# Substitutions in an antibody Fv against a tyrosine recombinase

The target is a tyrosine recombinase from Enterobacteriaceae, possibly just one domain of it.

Target sequence: MNRLLDIDINDPLAVRDRAMLEVMYGAGLRLSELVGLDIKHLDLESGEVWVMGKGSKERRLPIGRNAVAWIEHWLDLRDLFGSEDDALFLSKLGKRISARNVQKRFCRMGHQTRAE

Starting Fv, numbered sequentially along each chain: VH: EVQLVESGAEVKKPGASVKVSCKASGYTFTSYGMHWVRQAPGQRLEWMGWINPGYGFIKYSQKFQDRVTITRDTSASTAYMELSSLRSEDTAIYYCARVDLTLKSGNSLSDYEAKVYWGQGTLVTVSS VL: QSALTQPASVSGSPGQSITISCTGTSSDIGRRNYVSWFQQHPGKAPKLMLYDVSKRSSGVSSRFSGSKSGNTASLTISGLQAEDEADYYCSSDITYIGGVFGGGTKLTVL

Predicted structure:
Amino acid sequence: MNRLLDIDINDPLAVRDRAMLEVMYGAGLRLSELVGLDIKHLDLESGEVWVMGKGSKERRLPIGRNAVAWIEHWLDLRDLFGSEDDALFLSKLGKRISARNVQKRFCRMGHQTRAE
Amino acid sequence: EVQLVESGAEVKKPGASVKVSCKASGYTFTSYGMHWVRQAPGQRLEWMGWINPGYGFIKYSQKFQDRVTITRDTSASTAYMELSSLRSEDTAIYYCARVDLTLKSGNSLSDYEAKVYWGQGTLVTVSS
Amino acid sequence: QSALTQPASVSGSPGQSITISCTGTSSDIGRRNYVSWFQQHPGKAPKLMLYDVSKRSSGVSSRFSGSKSGNTASLTISGLQAEDEADYYCSSDITYIGGVFGGGTKLTVL
């Protein structure tokens, strides 16, 4: 990702959106794979994310240091939501964010998503 | 100019409740979280809780969670902290505070500035 | 979350350097870089001096520096001056104020 993103880091959901963008770009995820991520699918020490691919095969994908930093920041903010949901990325209601919501958020930020 | 103006000093009896207000101006109230911190005379700072006024997310200190209620009125740009079942040890100055983070270089999380704005403090005295 | 441990007091003479420690756990200070330091003069609200371990808030003198090793963060004040006499509090939280403050350290300038 080579473009400056103008976000307000005081807004916890803007930080979430930036972390989602970094992960999706960095690992080349489809939108359905992004919203399906749980916290347990992260290996931040190794800089990797785990996704379930076609045929129920696990794929371990690298993510960059910048993506790790944004995910760590989001995870700390996520604790403020008090959610018991396993989803890595939450809606403002504290539940797994929908693919449609992500698409709308990314479009507003000037990014296209790869829906499948 | 960012300002946090708290309600005036209060004198209360044990067992009563107090509600301190914090009116914000000079910025978009719903974009920034607001903390409540108290300090009894000669004592340490104690964090009481936090609210994100835009989303309504609230976190309470474990110590105060059974007696404190934090709310806001977004149309009035005002946050509130209510402490119930007051005791003499609740005599303290109560502060609201807001953190402002500004990215200096657009895309880097490591390159930002932090500022903290404080209300003037509200003295609450609890005596029989 | 556990309380952060600070010495109750420290003292120094003008021109000296002093260090105030703030010890927590691996889950607060050890694993995170959200350590903040606040200065408080009598009768006034606290002032943010340092955040993210070592970053100075706007307008804070370069005499104030911060570091972290393991579960302990440190605030160092060099070239100690009379106006540095105050209470100092650490905090370790992404919101910089939230969670738990350290117990505070009274700095006396002799």
């Amino acid at each position: 990702m080579n473009r400056l993103l103008d976000i307000d880091i005081n807004d916890p959901l803007a930080v979430r959106d930036r972390a989602m963008l970094e992960v999706m770009y960095g690992a080349g995820l489809r939108l359905s794979e992004l919203v399906g991520l749980d916290i347990k699918h992260l290996d931040l020490e190794s800089g990797e994310v785990w996704v379930m691919g076609k045929g129920s095969k696990e794929r371990r994908l690298p993510i960059g240091r910048n993506a790790v930093a944004w995910i760590e920041h989001w995870l700390d903010l996520r604790d403020l939501f008090g959610s018991e949901d396993d989803a890595l990325f939450l809606s403002k209601l504290g539940k797994r964010i929908s693919a449609r919501n992500v698409q709308k958020r990314f479009c507003r930020m000037g990014h296209q998503t790869r829906a499948e | 100019e960012v300002q946090l103006v708290e309600s005036g000093a209060e004198v209360k009896k044990p067992g009563a409740s107090v509600k301190v207000s914090c009116k914000a101006s000079g910025y978009t109230f719903t974009s920034y979280g607001m903390h409540w911190v108290r300090q009894a005379p000669g004592q340490r700072l104690e964090w009481m809780g936090w609210i994100n006024p835009g989303y309504g997310f609230i976190k309470y200190s474990q110590k105060f969670q059974d007696r404190v209620t934090i709310t806001r009125d977004t149309s009035a740009s005002t946050a509130y902290m209510e402490l119930s079942s007051l005791r003499s040890e609740d005599t303290a100055i109560y502060y609201c505070a807001r953190v402002d983070l500004t990215l200096k270089s657009g895309n880097s999380l490591s390159d930002y500035e932090a500022k903290v704005y404080w209300g003037q403090g509200t003295l609450v005295t609890v005596s029989s | 979350q556990s309380a952060l441990t600070q010495p109750a007091s420290v003292s120094g003479s003008p021109g000296q350097s002093i260090t105030i420690s703030c010890t927590g756990t691996s889950s607060d200070i050890g694993r995170r870089n959200y350590v903040s330091w606040f200065q408080q003069h009598p009768g006034k609200a606290p002032k943010l001096m340092l955040y993210d371990v070592s970053k100075r808030s706007s307008g804070v003198s370069s005499r104030f520096s911060g570091s972290k090793s393991g579960n302990t963060a440190s605030l160092t004040i060099s070239g100690l001056q009379a106006e540095d006499e105050a209470d100092y509090y650490c905090s370790s939280d992404i919101t910089y104020i939230g969670g738990v403050f350290g117990g505070g350290t009274k700095l006396t300038v002799l």

All structures and binding outcomes here are computed predictions, not measurements.

## VH S to Q at position 31 and VL I to E at position 94

VH S31, in CDR-H1, only grazes target D8 and N10, while VL I94, in CDR-L3, rests against target H73 and D76. The predicted verdict on binding is much worse, so the starting Fv remains the working design.

The mutant has no reliable pose. A carboxylate beside target D76 could be repelled, but neither substitution can be blamed individually.

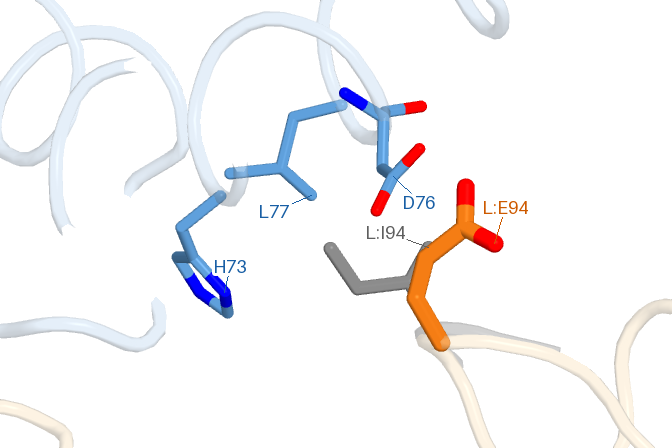
VL I to E at position 94, overlaid on the earlier pose near target H73, D76 and L77, with the old side chain gray, the new one orange and the target blue. Throughout, dashed lines are the polar contacts of just the one model drawn; some don't hold up in repeat predictions, and the text doesn't count them.

## VH N to Y at position 52 and VL R to L at position 32

VH N52, in CDR-H2, brushes target P12, and VL R32, in CDR-L1, forms a salt bridge with target D76. The Fv bearing both substitutions is predicted to bind better and becomes the working design.

VH Y52 lies against target D11 and P12. VL L32 hardly reaches D76, and VH N107 loses its backbone hydrogen bond to target R18. Stacking an aromatic ring on proline could outweigh those losses, though the pair does not show which substitution helps.

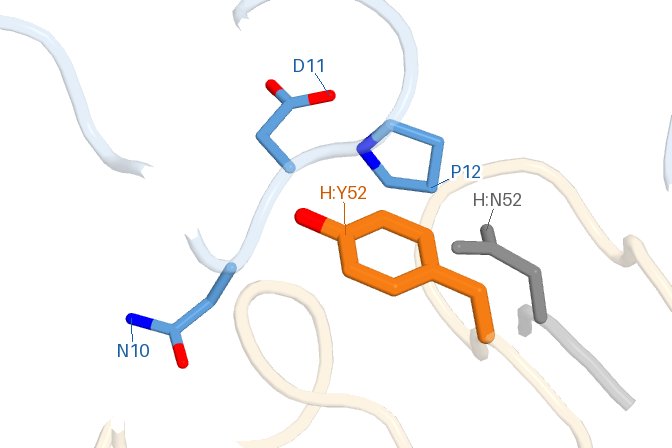
VH N to Y at position 52, with target N10, D11 and P12.

## VL L to F at position 32

VL L32 makes only glancing contact with target D76. As modelled, this mutant may well bind about as tightly as the working design, which keeps L.

The ring packs against D76 and the VH N107 bond to target R18 returns, but VL D93 now sits near D76, a like charge. These effects may cancel.

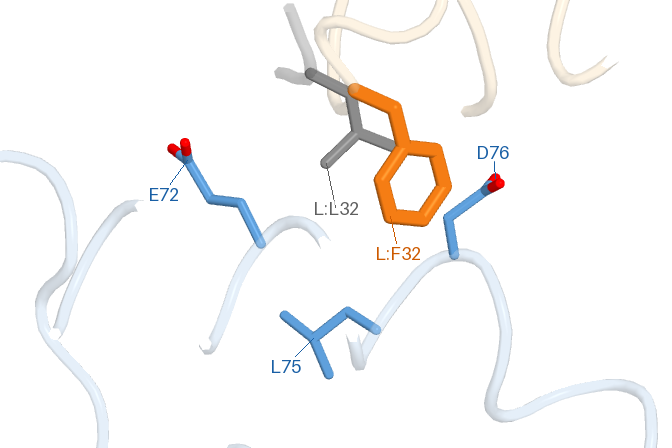
VL L to F at position 32, with target E72, L75 and D76 and the old binder overlaid on the new pose.

## VH L to F at position 103

VH L103, in CDR-H3, packs against target I9. Predicted binding worsens sharply, and L stays.

No dependable pose emerges, so there are no new contacts to read. Both residues are hydrophobic, which suggests a problem of shape: a broad, rigid ring may not fit where leucine does.

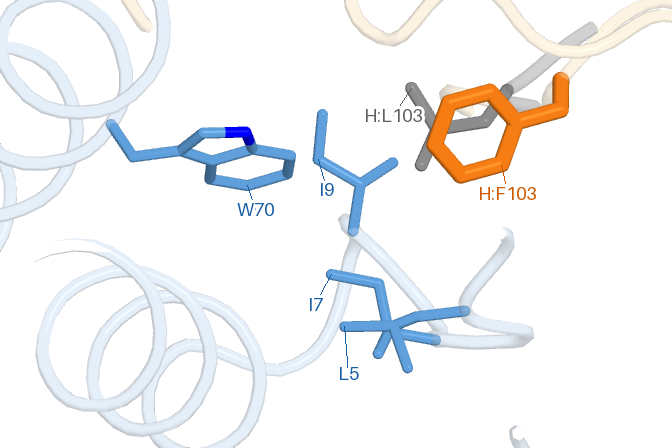
VH L to F at position 103, overlaid on the earlier pose near target L5, I7, I9 and W70.

## VH Y to V at position 55

VH Y55, in CDR-H2, hydrogen-bonds to target D11 and lies across D11, P12 and L13. The Fv with valine is expected to bind far worse than the working design, and is dropped.

It adopts a different pose, with V55 making no lasting contact. Valine probably lacks both the reach and the hydroxyl needed to anchor this loop.

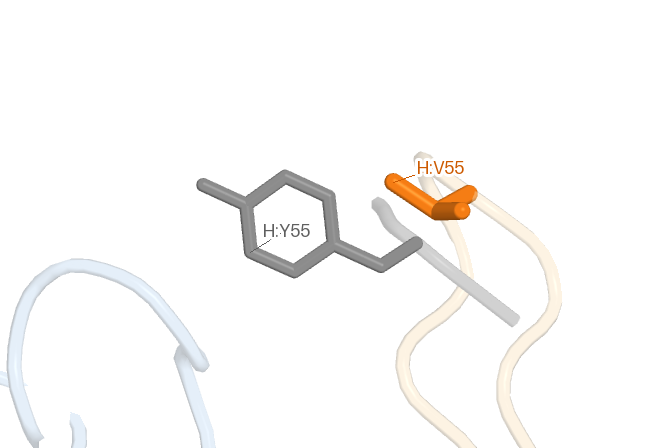
VH Y to V at position 55, with the old binder overlaid on the new pose and no target residue near enough to draw.

## VH L to P at position 109

VH L109, in CDR-H3, sits against the helical target residues A69, W70 and H73. Taken alone, this substitution may well tighten binding, according to the prediction, and it joins the working design.

P109 touches the same residues, so the contacts do not explain the gain. Proline restricts the backbone and may hold the loop in a suitable shape.

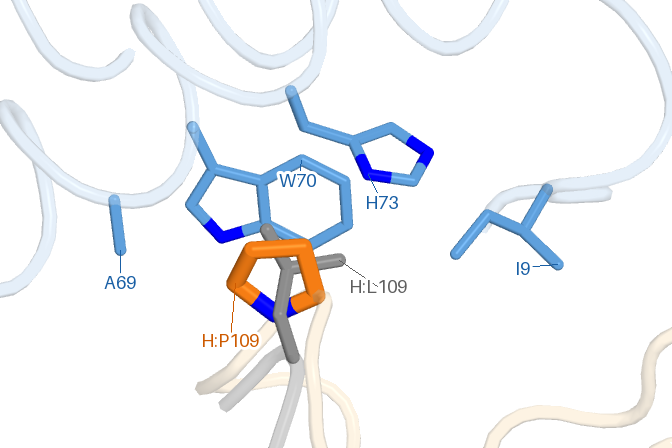
VH L to P at position 109, with target I9, A69, W70 and H73.

## VH Y to K at position 52

VH Y52 covers target D11 and P12. The computed verdict is far weaker binding, so Y is retained.

Lysine might seem a natural partner for D11, yet the mutant finds no convincing pose. A flexible, charged chain is probably a poor replacement for a flat face against proline.

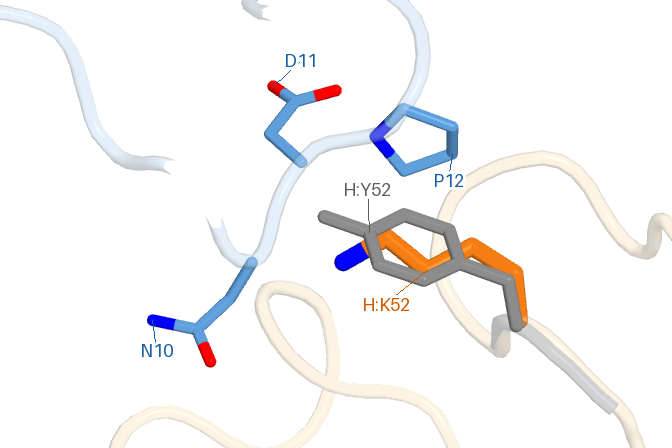
VH Y to K at position 52, overlaid on the earlier pose near target N10, D11 and P12.

## VH F to H at position 57

VH F57, in CDR-H2, nestles against target P12, F81 and K92. The Fv carrying histidine is predicted to hold the target less well, and F stays.

H57 keeps the F81 contact and hydrogen-bonds to the target backbone at L80 and K92. VH K59 gains a bond to the backbone of target D79, and VH W50 reaches P12. However, position 57 leaves P12, and VH Y55 stops packing on D11, P12 and K92. The added polar contacts apparently cannot repay that lost packing.

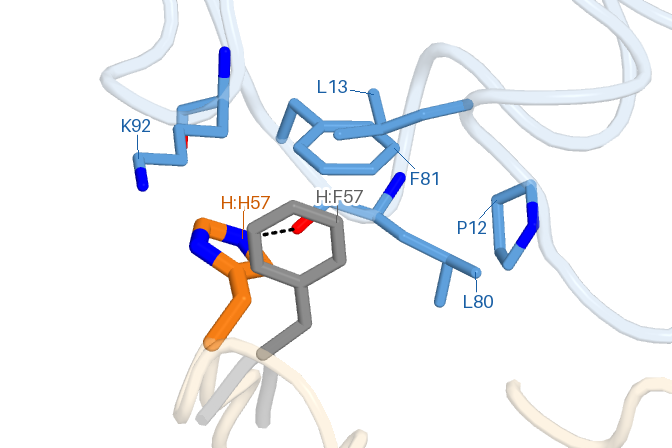
VH F to H at position 57, with target P12, L13, L80, F81 and K92.

## VH L to I at position 101

VH L101, in CDR-H3, packs against target I9 and makes a backbone hydrogen bond with N10. Judging by the model, this mutant may well bind less tightly, so it is set aside.

Both interactions survive, leaving the cause unclear. Branching closer to the backbone may subtly strain the loop.

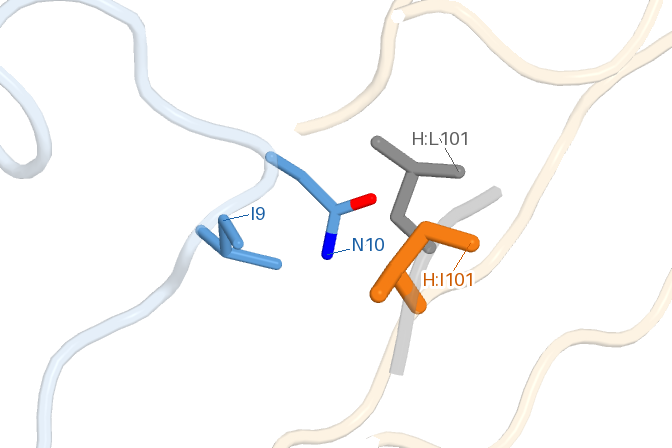
VH L to I at position 101, with target I9 and N10.

## VH P to Y at position 109

VH P109 rests on target A69, W70 and H73. Predicted binding falls steeply, and the working design keeps P.

Y109 meets the same residues and adds a hydrogen bond to H73, but the pose shifts. With P ahead of L and Y well behind, this site seems to prefer a compact residue.

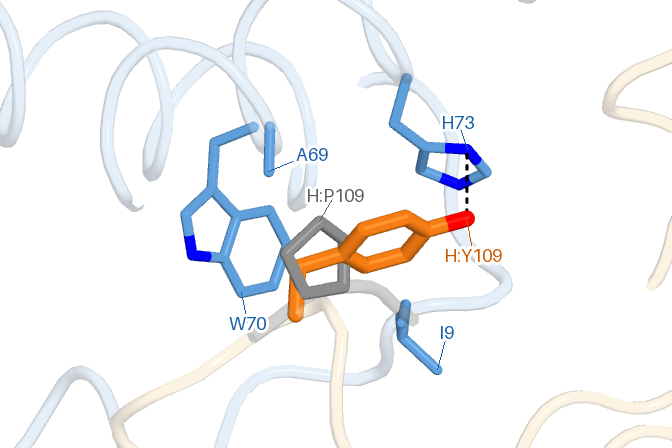
VH P to Y at position 109, with target I9, A69, W70 and H73.

## VH Y to V at position 52 and VH I to Y at position 58

VH Y52 packs against target D11 and P12, while VH I58 just skims target L80. The Fv with both substitutions is expected to bind much more weakly, and neither is kept.

Neither new residue holds a contact. VH Y55 and F57 also come off P12, and VH N107 loses a backbone hydrogen bond to target W70. Uncovering P12 is a plausible cause, though the two substitutions cannot be separated.

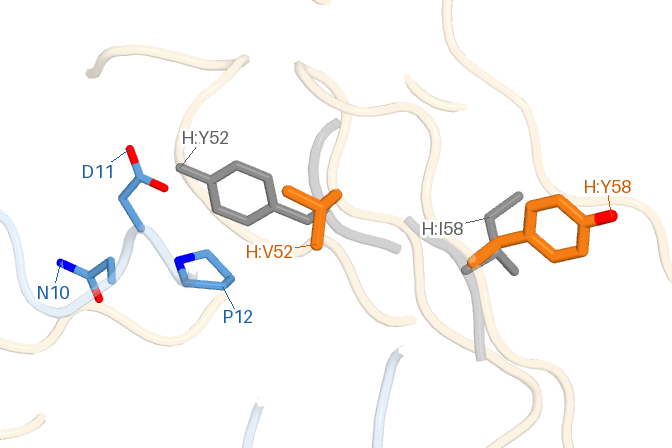
VH Y to V at position 52 and I to Y at position 58, with target N10, D11 and P12.

## VH Y to Q at position 32 and VH G to I at position 106

VH Y32, in CDR-H1, leans on target N10, and VH G106, in CDR-H3, makes a backbone hydrogen bond with target R18. Together these may well weaken binding in the model, so the working design stands.

Both contacts persist, but the VH N107 bond to target W70 disappears. Replacing glycine may restrict the loop, or glutamine may cover N10 less well. Either could be responsible.

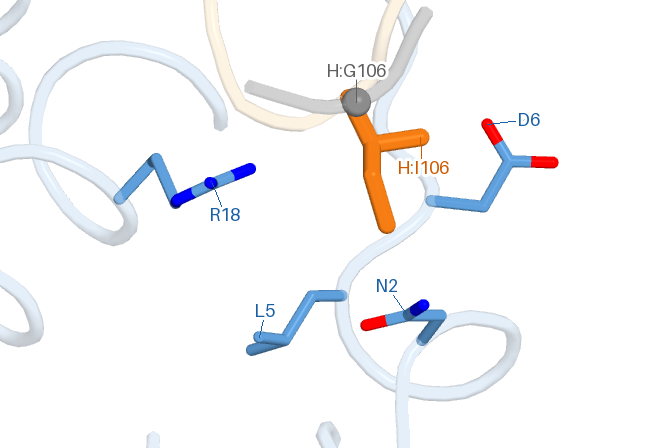
VH G to I at position 106, with target N2, L5, D6 and R18.

## VH Y to I at position 55

VH Y55 now packs against target D11, P12, L13 and K92, and still hydrogen-bonds to D11. The predicted verdict is much poorer binding, and Y stays.

I55 keeps L13 and K92 but loses D11 and P12. As with valine, hydrophobicity alone seems unable to replace the ring and its hydroxyl.

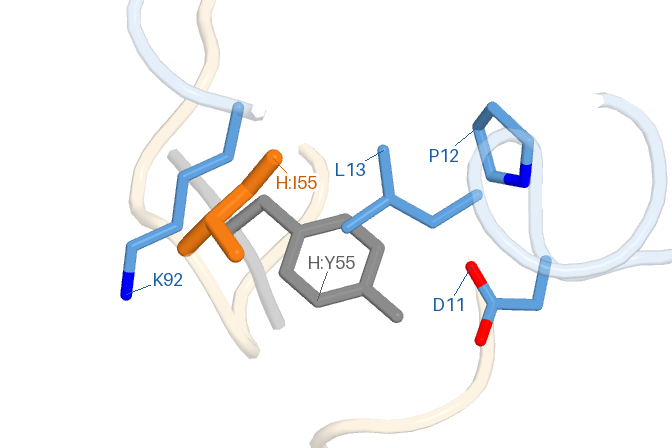
VH Y to I at position 55, with target D11, P12, L13 and K92.

## VH Y to W at position 32

VH Y32 sits against target N10. The Fv bearing tryptophan is predicted to bind worse than the working design, and is not carried forward.

The pose shifts, putting W32 on target D6, I7 and D8. VH G33 and Y52 also pick up D8, and Y52 hydrogen-bonds to D11. Meanwhile VH Y55 loses its hold on D11 and K92. The larger ring seems to buy new contacts at the expense of a more valuable anchor.

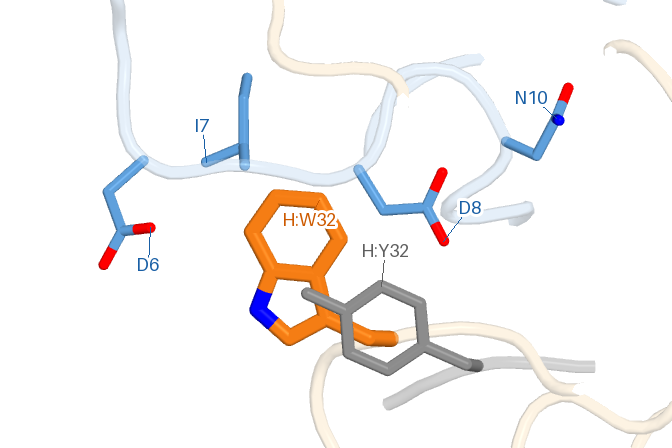
VH Y to W at position 32, with target D6, I7, D8 and N10.

## VH Y to W at position 52

VH Y52 lies on target D11 and P12. On its own, this substitution may well make binding far weaker, going by the prediction, so Y remains.

W52 touches the same residues, and VH K59 even gains a hydrogen bond to the backbone of target D79. The contacts do not account for the drop. Tyrosine's particular size may matter, since being aromatic is evidently not enough.

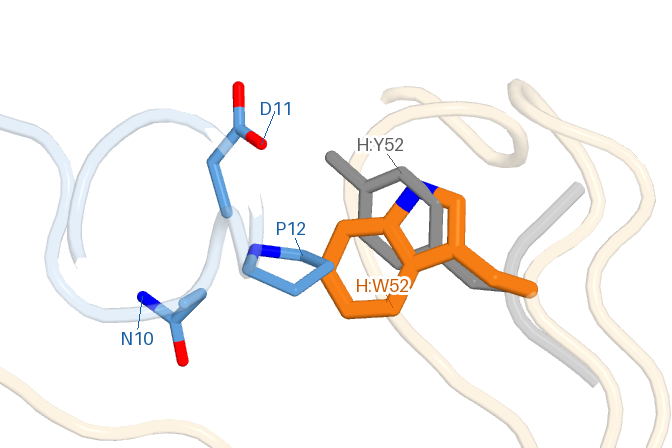
VH Y to W at position 52, with target N10, D11 and P12.

## VL I to L at position 94

In the working design, VL I94 no longer has a persistent target contact. Computed binding improves, and the substitution is adopted.

L94 has no persistent contact either, so any benefit is presumably indirect, perhaps through the shape of CDR-L3.

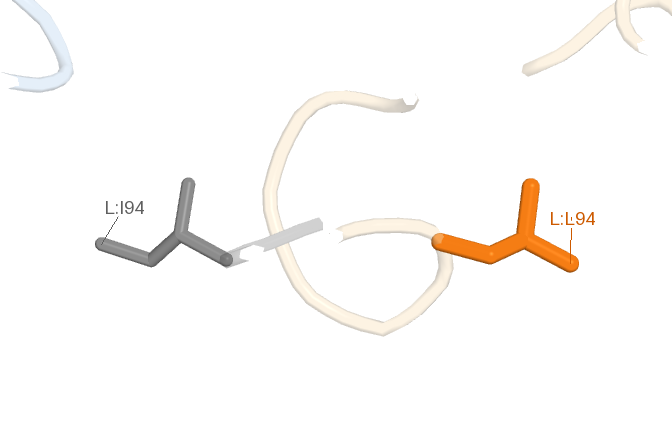
VL I to L at position 94, with the old binder overlaid on the new pose and no target residue near enough to draw.

## VL Y to L at position 96

VL Y96, in CDR-L3, hydrogen-bonds to target H73 and packs against H73 and L77. The Fv with leucine is expected to bind less well, so Y is kept.

L96 does not stay in touch with the target. VL Y34 loses its hydrogen bond to H73, VL I97 leaves L77, and VH F57 leaves target L80. New packing by VH K59 on L80 and VL L94 on target D76 does not appear to compensate. The tyrosine probably helps seat its neighbors along this helix.

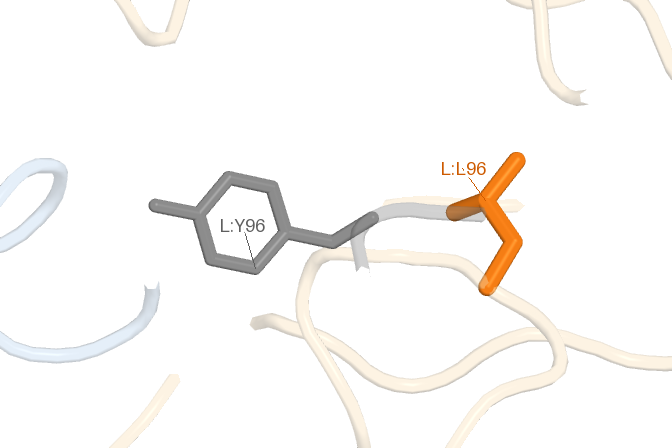
VL Y to L at position 96, with the old binder overlaid on the new pose and no target residue near enough to draw.

## The resulting design

The best design carries VH N to Y at position 52, VH L to P at position 109, VL R to L at position 32 and VL I to L at position 94. It is predicted to bind far better than the starting Fv, with a confidently modelled interface.

Final sequence: VH: EVQLVESGAEVKKPGASVKVSCKASGYTFTSYGMHWVRQAPGQRLEWMGWIYPGYGFIKYSQKFQDRVTITRDTSASTAYMELSSLRSEDTAIYYCARVDLTLKSGNSPSDYEAKVYWGQGTLVTVSS VL: QSALTQPASVSGSPGQSITISCTGTSSDIGRLNYVSWFQQHPGKAPKLMLYDVSKRSSGVSSRFSGSKSGNTASLTISGLQAEDEADYYCSSDLTYIGGVFGGGTKLTVL

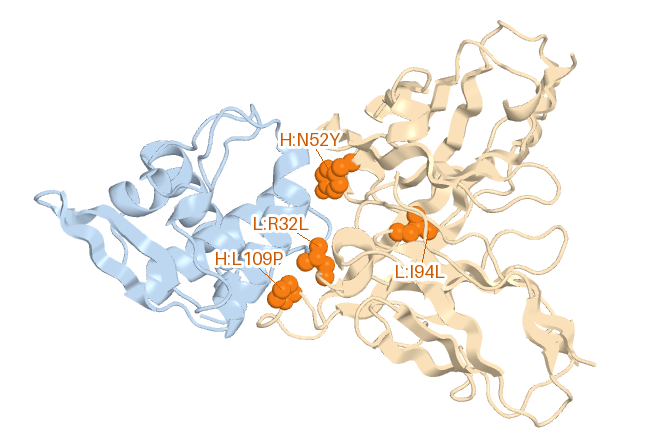
The whole final complex, with the target pale blue, the binder pale orange and side chains that differ from the start as orange spheres.

## What this target wants

Around target N10 to L13, the predictions favor tyrosines at VH 32, 52 and 55, with Y55 hydrogen-bonding to D11. Beside them, they favor phenylalanine at VH 57, spanning target P12, L80, F81 and K92. Target I9 is best served by leucines at VH 101 and 103, while CDR-H3 makes backbone hydrogen bonds with target N10, R18, N66 and W70.

On the helical surface from target A69 to L77, the predictions favor compact proline at VH 109 and tyrosine at VL 96, which shares H73 with VL Y34. Leucine edges ahead of isoleucine in preference at VL 94, for reasons the contacts do not reveal. VL 32 accepts leucine or phenylalanine, and its salt bridge to target D76 appears dispensable.

The predictions argue against bulkier rings at VH 32, 52, 103 and 109, lysine at VH 52, and aliphatic replacements for VH Y55 or VL Y96. An extra hydrogen bond is no guarantee of better predicted binding, especially when it comes with a shifted pose or lost packing.